Antibody Fv variants against an EfeO-type cupredoxin-like domain

The target is a bacterial protein containing an EfeO-type cupredoxin-like domain. The site spans several strands and adjoining loops, where acidic residues and arginines mix with prolines and leucines.

Target sequence: MRTVRLLCGLLAAAGLAGTAADADARGYLGARAEELPPLRIGIGEDGYGMEPKEYRLETGRGYVLTVRSTGLVECELVMREFLDNVWIRQLQAGEVEFRVPTVSAIGLDDEGEFSLTFVPIRPGRYEWACEGLEHQGLVGTFVVE

Starting Fv: VH: QVQLQESGPGLVAPSQSLSITCTVSGFSLTRYGVNWVRQPPGKGLEWLGMIRMSGSTYYNSALKSRLSISKDNSKSQVFLKMNSLHTDDTARYYCARDDDFNADYWGQGTTLTVSS VL: DIVLTQSPASLSASVGETVTITCRASGNVGWFLAWYQQKQGKSPQLLVYYVNKLADGVPSRFSGSGSGTQYSLKINSLQPDDFGSYYCQHNKNHPWTFGGGTKLEIK

Computed backbone of the complex, before any changes:
């Protein structure tokens, strides 16, 4: 009777440890975030270049977007509707990480960069832009499917 | 036409200082940064540092106490200065234009020999 | 500082062969990796930037790939002009660093 209880307890603990390890691979949307090609702002001879102009994303997948500015143009980056339809895991600039529900705008006044780790939730087409510079071509599209 | 040309002293004694000038043409130093890179004989490339279009400077961590990079936008010149030279500083020294964080055009390089 | 380790340090190959050179980063450099080519006695030249974008004038037989900390440069159908040294470089954050290089020699 005592020996059987000890053996059952040891087997149960071993089984639970194995199950817990497998559970980490399921359902954690940020575990395998894909690093997207960086959004480069302020490129080209006059600094009004930007690449890419489009990202194609899937709902439920984790992504990392890095935005890098040369500083040749000042950009108030806005992507409000897009950010309303994603889960933001974090925003990071240098060594500082932000845990925020959304971001209204990000000012890129000089050379610099930030990264956004996120999961898109709702399909749609959403624009980003350097506010006020759309006619210069500083605008692009997230295509979420 | 984008060009960069390095000019320096060629031969310098140990403990002395190095000054190398990078003269650029075909682009403005207010639009592009400049990298400095060296290559010891028979060895690989070593990034020394850079100056951004804004004038901000960044340096190799191991060398930063001995390095200074500056520029004169109106003269289209970038300057590399290195103090307290050792024989290990013998190398070919390059300047290279920075565009969108990549070195897209390089000078021919100038050789520095540190020998007594 | 991020350290880039290239392998192999040297490689012999014949014209017409396909070779792959690897670059391992000590930390995540993401898309911020470039490749430079240096022919004997010449200055380095930008070959690939942002992992897989070819610099102007670089033939399509060159290709870059990788992510995170593991990167490769592939050269299809080697030409006589391809022999020389190859360096990876990261520009994720300062200081920028080069890999130790790979010397590609004719067999």
């Amino acid at each position: 009777m005592r020996t059987v209880r000890l053996l059952c307890g040891l087997l149960a603990a071993a089984g639970l440890a194995g199950t817990a390890a497998d559970a980490d691979a399921r359902g954690y949307l940020g575990a395998r975030a894909e690093e997207l090609p960086p959004l480069r702002i302020g490129i080209g001879e006059d600094g009004y270049g930007m690449e890419p102009k489009e990202y194609r994303l899937e709902t439920g997948r984790g992504y990392v977007l890095t935005v890098r500015s040369t500083g040749l143009v000042e950009c108030e980056l806005v992507m409000r509707e897009f950010l309303d339809n994603v889960w933001i895991r974090q925003l990071q600039a240098g060594e500082v990480e932000f845990r925020v529900p959304t971001v209204s705008a990000i000012g890129l006044d000089d050379e610099g960069e930030f990264s956004l780790t996120f999961v898109p939730i709702r399909p749609g087409r959403y624009e980003w832009a350097c506010e006020g510079l759309e006619h210069q071509g500083l605008v692009g599209t997230f295509v979420v499917e | 036409q984008v060009q960069l040309q390095e000019s320096g002293p060629g031969l310098v004694a140990p403990s002395q200082s190095l000054s190398i000038t990078c003269t650029v043409s075909g682009f403005s130093l207010t639009r592009y940064g400049v990298n400095w890179v060296r290559q010891p004989p028979g060895k690989g490339l070593e990034w020394l540092g850079m100056i951004r279009m804004s004038g901000s400077t960044y340096y190799n961590s191991a060398l930063k106490s001995r390095l200074s990079i500056s520029k004169d936008n109106s003269k289209s010149q970038v300057f590399l200065k290195m103090n307290s030279l050792h024989t290990d500083d013998t190398a070919r020294y390059y300047c290279a234009r920075d565009d969108d964080f990549n070195a897209d055009y390089w000078g021919q390089g100038t050789t520095l020999t540190v020998s007594s | 500082d991020i350290v880039l380790t290239q392998s192999p340090a040297s490689l012999s190959a014949s014209v017409g062969e396909t070779v792959t050179i690897t670059c391992r980063a000590s930390g995540n450099v993401g898309w911020f990796l470039a490749w430079y080519q240096q022919k004997q006695g010449k200055s380095p030249q930008l070959l690939v930037y942002y992992v897989n974008k070819l610099a102007d004038g670089v033939p399509s037989r060159f290709s870059g790939s990788g992510s995170g900390t593991q990167y490769s440069l592939k050269i299809n159908s080697l030409q006589p002009d391809d022999f020389g040294s190859y360096y990876c470089q990261h520009n994720k954050n300062h200081p920028w660093t080069f890999g130790g290089g790979t010397k590609l020699e004719i067999k």

Numbering is sequential along each chain. H: and L: mark the antibody's heavy and light chains, and residues without a prefix belong to the target. All structures and binding effects here are computed, and none has been tested by experiment. Each variant is built on and compared with the current lead, initially the starting Fv.

H:R31F is computed to be strongly unfavorable. In CDR-H1, H:Arg31 hydrogen bonds to the backbone of Gly44 and Glu45 and lies against Leu72. With phenylalanine, the Fv has no reliably modeled position on the target. A rigid ring without hydrogen-bond donors seems ill suited to this stretch of backbone.

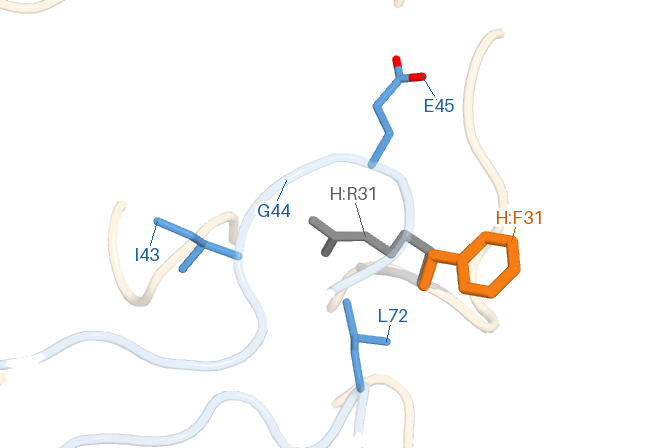
H:R31F overlaid on the starting pose, with the old side chain in gray, the new one in orange, and target residues Ile43, Gly44, Glu45 and Leu72 in blue. Throughout, dashed lines are the polar contacts of just the one model drawn; a bond that most other predictions lack is treated as absent in the text.

With L:F32I, computed binding goes down sharply. L:Phe32 in CDR-L1 rests against Pro38, Thr66 and Arg68, whereas isoleucine reaches only Arg68. New hydrogen bonds from L:Tyr50 and L:Asn91 to Arg68 do not compensate, suggesting that this patch needs the breadth of a ring as well as hydrophobicity.

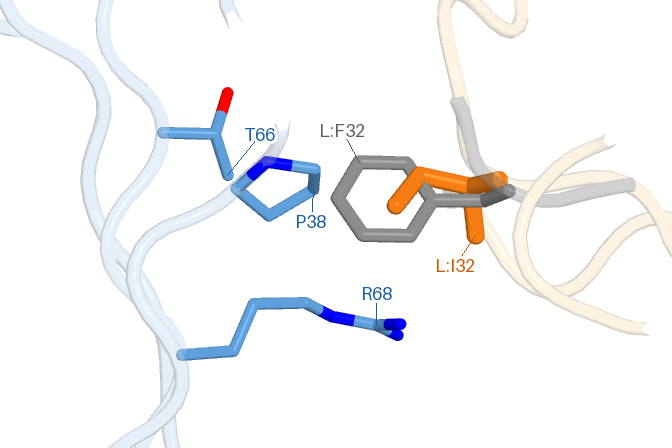
L:F32I beside Pro38, Thr66 and Arg68.

H:M53R + H:Y58N is a better predicted binder and becomes the current lead. Both changes are in CDR-H2. Methionine at H:53 only contacts Leu72; arginine keeps that contact and adds a hydrogen bond to the Gly71 backbone and a salt bridge with Asp110. L:Asn91 also gains a hydrogen bond to Arg68. Neither residue at H:58 consistently touches the target, but the pairing leaves each change's share unknown.

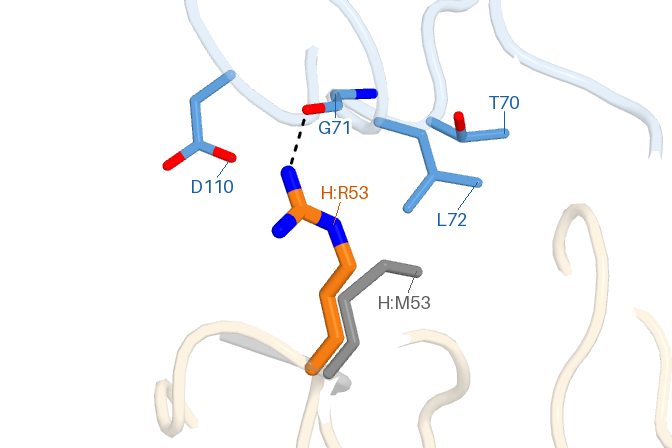
H:M53R with Thr70, Gly71, Leu72 and Asp110.

The calculation strongly disfavors H:D100N + L:K92N. In the current lead, H:Asp100 of CDR-H3 forms a salt bridge with Arg40 and touches Ile43, while the L:Lys92 backbone hydrogen bonds to Arg68. The variant cannot be placed with confidence. Losing the charge opposite Arg40 is a plausible cause, though the light-chain change may contribute.

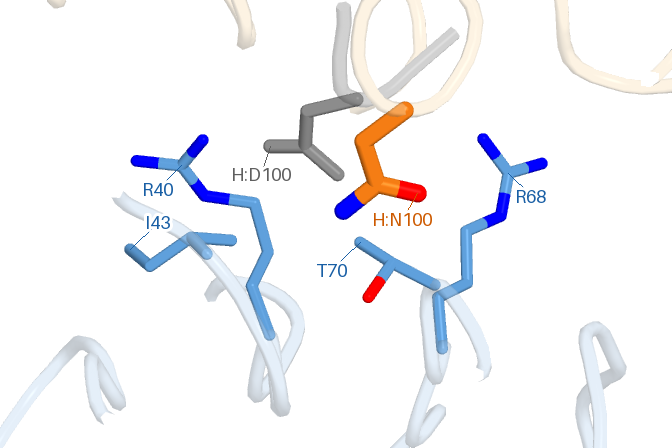
H:D100N near Arg40, Ile43, Arg68 and Thr70.

H:R52N + L:F32S is a much poorer predicted binder. Asparagine at H:52 in CDR-H2 replaces a salt bridge to Glu111 with a hydrogen bond. Serine at L:32 gives up Pro38 and Thr66 and only grazes Arg68, and L:Tyr50 also loses Pro38. This fits a need for the L:32 ring, although the two changes are not separated.

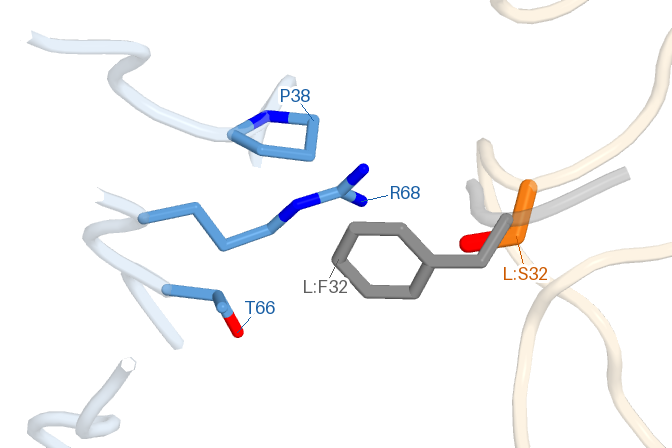
L:F32S beside Pro38, Thr66 and Arg68.

H:R53Y leaves computed binding essentially unchanged, and the current lead keeps arginine. Tyrosine gives up the Asp110 salt bridge but hydrogen bonds to the backbone of both Thr70 and Gly71 while lying against Gly71 and Leu72. Backbone bonding and close contact along this loop can apparently stand in for the charge pair.

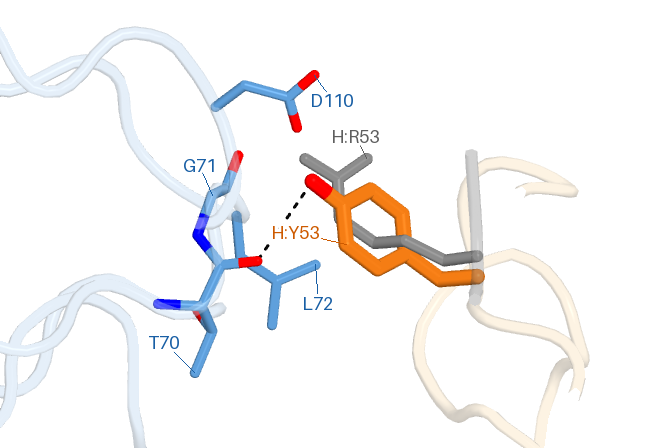
H:R53Y with Thr70, Gly71, Leu72 and Asp110.

H:D100T + L:G30D is computed to be very unfavorable, and no dependable binding mode emerges. Threonine cannot reproduce the salt bridge from H:Asp100 to Arg40. In CDR-L1, aspartate puts a negative charge where L:Gly30 just brushes Glu35. Either change could be responsible.

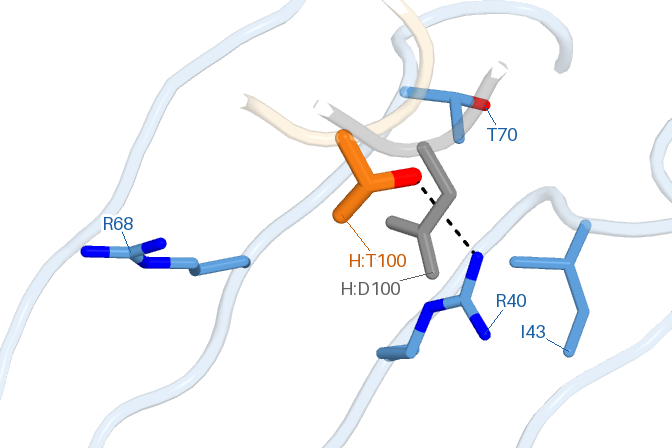
H:D100T near Arg40, Ile43, Arg68 and Thr70.

Computed binding falls steeply with H:R31W. As with phenylalanine, the model finds no convincing placement once arginine's contacts with Gly44, Glu45 and Leu72 are given up. Tryptophan does carry a hydrogen-bond donor, so the likely trouble is ring bulk, loss of positive charge near Glu45, or both.

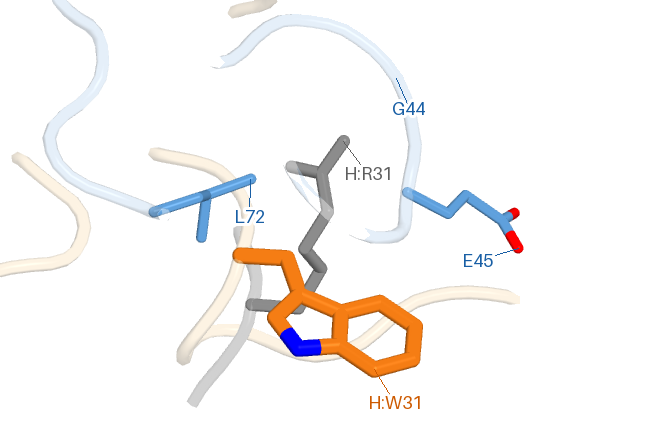
H:R31W near Gly44, Glu45 and Leu72.

H:R31S + H:F101D is disfavored by the calculation. Serine makes only glancing contact with Glu45 and Leu72, without arginine's backbone hydrogen bonds. In CDR-H3, aspartate trades phenylalanine's packing against Arg68 for a salt bridge, and L:Asn91 loses a hydrogen bond to that residue. The complex still has a defined pose, hinting that H:31 accommodates a small side chain more easily than a ring.

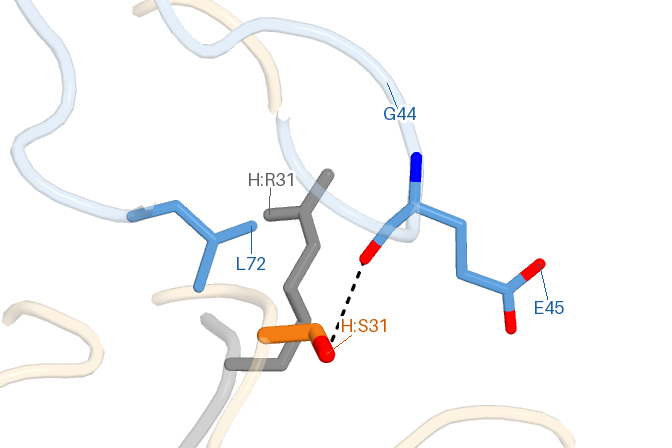
H:R31S near Gly44, Glu45 and Leu72.

H:F101L is computed to be about neutral and is not carried forward. Leucine lies against Arg68 as phenylalanine does. H:Asp100 gains a salt bridge to Arg68, while L:Phe32 loses Thr66 and Arg68 and H:Arg31 loses its bond to Gly44. These shifts may roughly cancel.

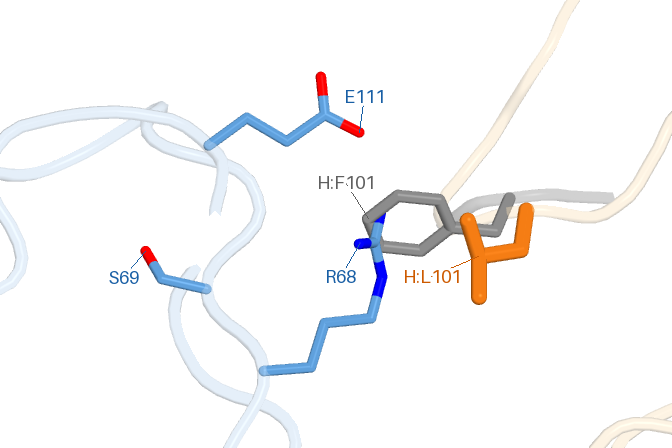
H:F101L with Arg68, Ser69 and Glu111.

L:N28M + L:Y50K makes a far poorer predicted binder, with no reliable pose. Methionine cannot replace the hydrogen bond from L:Asn28 in CDR-L1 to Glu35. Lysine removes the CDR-L2 tyrosine ring that rests on Pro38 and Arg40 and brings a positive charge toward that arginine. Both are plausible liabilities, and neither is tested alone.

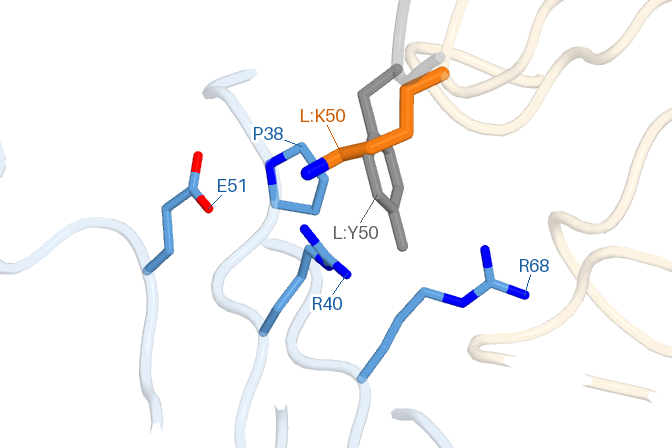
L:Y50K near Pro38, Arg40, Glu51 and Arg68.

H:F101W is favored by the calculation and joins the current lead. Phenylalanine contacts only Arg68, whereas the larger indole extends over Ser69, Thr70 and Gly112 as well. The added coverage seems to outweigh the contacts lost between H:Arg31 and Gly44, H:Arg53 and Leu72, and L:Lys92 and Arg68.

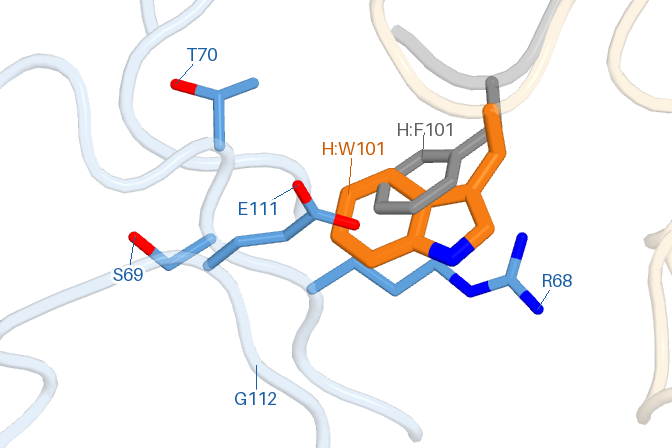
H:F101W with Arg68, Ser69, Thr70, Glu111 and Gly112.

For H:R52S + H:W101L, computed binding goes down. Serine is hardly in reach of Glu111, so that salt bridge disappears, and leucine keeps only Arg68 of tryptophan's contacts. L:Phe32 and L:Asn91 also let go of Arg68, though H:Asp100 pairs with it. Since leucine earlier matched phenylalanine, giving up tryptophan could explain the decline without any cost from serine.

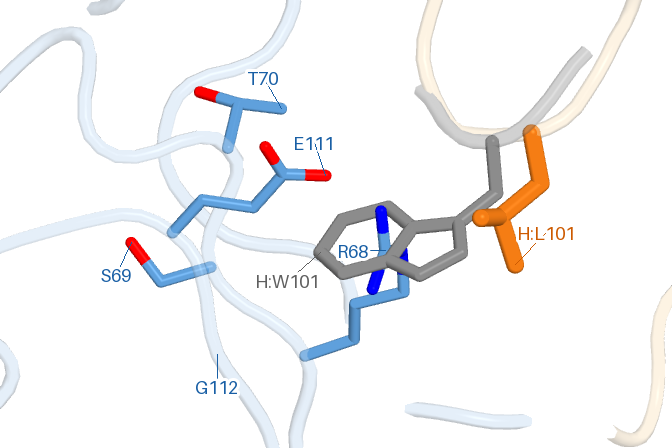
H:W101L with Arg68, Ser69, Thr70, Glu111 and Gly112.

L:Y50F is strongly disfavored by the calculation. With the hydroxyl removed, the ring stays on Arg40 but leaves Pro38. Nearby L:Lys53 moves away from Arg40 and loses a salt bridge with Glu51, and L:Asn91 loses a hydrogen bond to Arg68. The hydroxyl may help position the light chain across these residues.

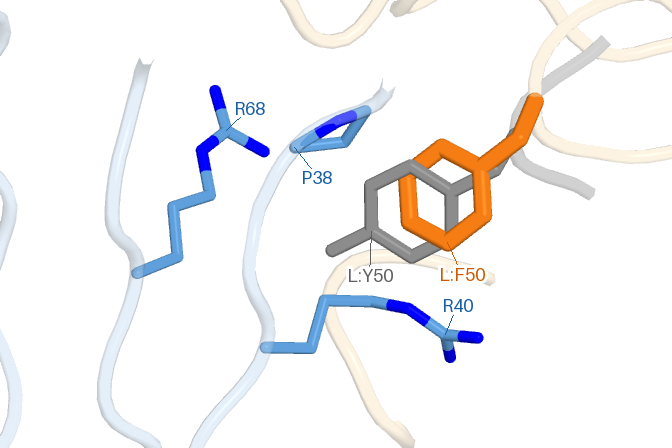
L:Y50F beside Pro38, Arg40 and Arg68.

L:G30K is a much poorer predicted binder. Glycine only skims Glu35, while lysine presses against it and forms a salt bridge; H:Trp101 also gains a hydrogen bond to Glu111. These contacts do not explain the drop. CDR-L1 may depend on glycine's small size or backbone flexibility.

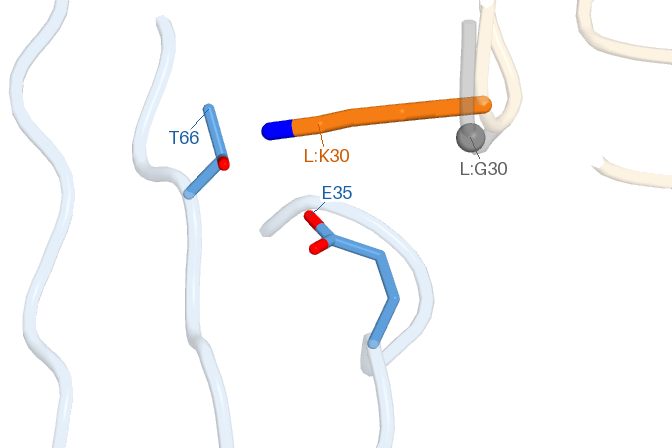
L:G30K near Glu35 and Thr66.

Computed binding goes up with H:D98N, which enters the current lead. H:Asp98 in CDR-H3 has no persistent target contact, and asparagine only brushes Glu111. L:Tyr50 gains packing against Arg68, but H:Arg52 loses its salt bridge to Glu111. The contacts offer no clear explanation, though removing a negative charge near Glu111 may ease repulsion.

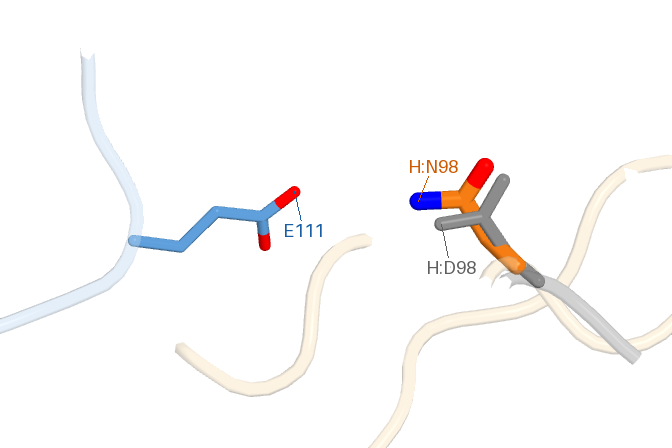
H:D98N near Glu111.

L:F32R + L:Y50H is computed to be highly unfavorable, and the placement of the Fv becomes uncertain. The two original rings together cover Pro38, Arg40, Thr66 and Arg68, and L:Tyr50 by now hydrogen bonds to Arg68. Arginine brings like charge toward Arg68, and histidine is smaller and lacks the hydroxyl, so both probably fit poorly.

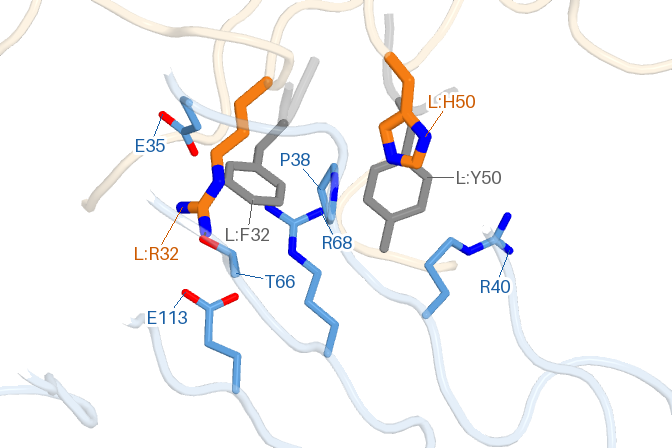
L:F32R + L:Y50H among Glu35, Pro38, Arg40, Thr66, Arg68 and Glu113.

The best design overall carries H:M53R + H:Y58N + H:D98N + H:F101W. It is a far better predicted binder than the starting Fv, and its interface is modeled with confidence.

Final Fv: VH: QVQLQESGPGLVAPSQSLSITCTVSGFSLTRYGVNWVRQPPGKGLEWLGMIRRSGSTNYNSALKSRLSISKDNSKSQVFLKMNSLHTDDTARYYCARNDDWNADYWGQGTTLTVSS VL: DIVLTQSPASLSASVGETVTITCRASGNVGWFLAWYQQKQGKSPQLLVYYVNKLADGVPSRFSGSGSGTQYSLKINSLQPDDFGSYYCQHNKNHPWTFGGGTKLEIK

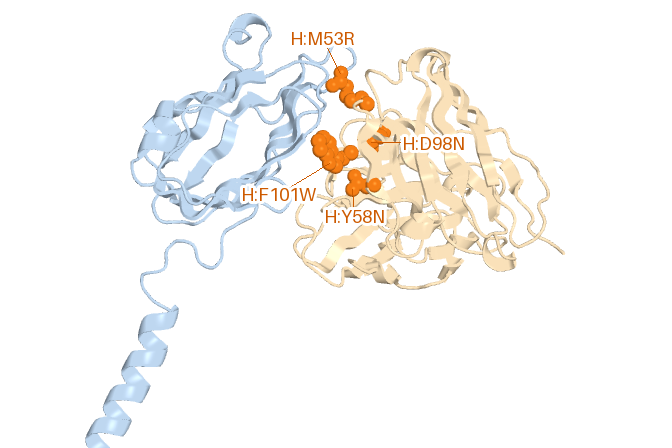
The final complex, with the target in pale blue, the Fv in pale orange and the side chains that differ from the start as orange spheres.

The predictions favor aromatic coverage around Pro38 and Arg68, with phenylalanine at L:32, tyrosine at L:50 and tryptophan at H:101. L:Trp31, which is never varied, covers Glu35 through Pro38 and hydrogen bonds to the backbone there, while L:Asn28 bonds to Glu35 and L:Asn91 to Arg68.

Around these contacts, the calculations prefer arginine at H:31 beside the Glu45 backbone, arginine or tyrosine at H:53 along the Gly71 loop, and neutral asparagine over aspartate at H:98. They also support keeping H:Asp100 opposite Arg40 and H:Arg52 against Glu111, though those positions are only changed alongside others.

The predictions argue against rings at H:31, losing the L:32 ring or the L:50 hydroxyl, and replacing L:Gly30. An added salt bridge is not enough to justify a change, since computed binding can fall when one forms and rise when one is lost.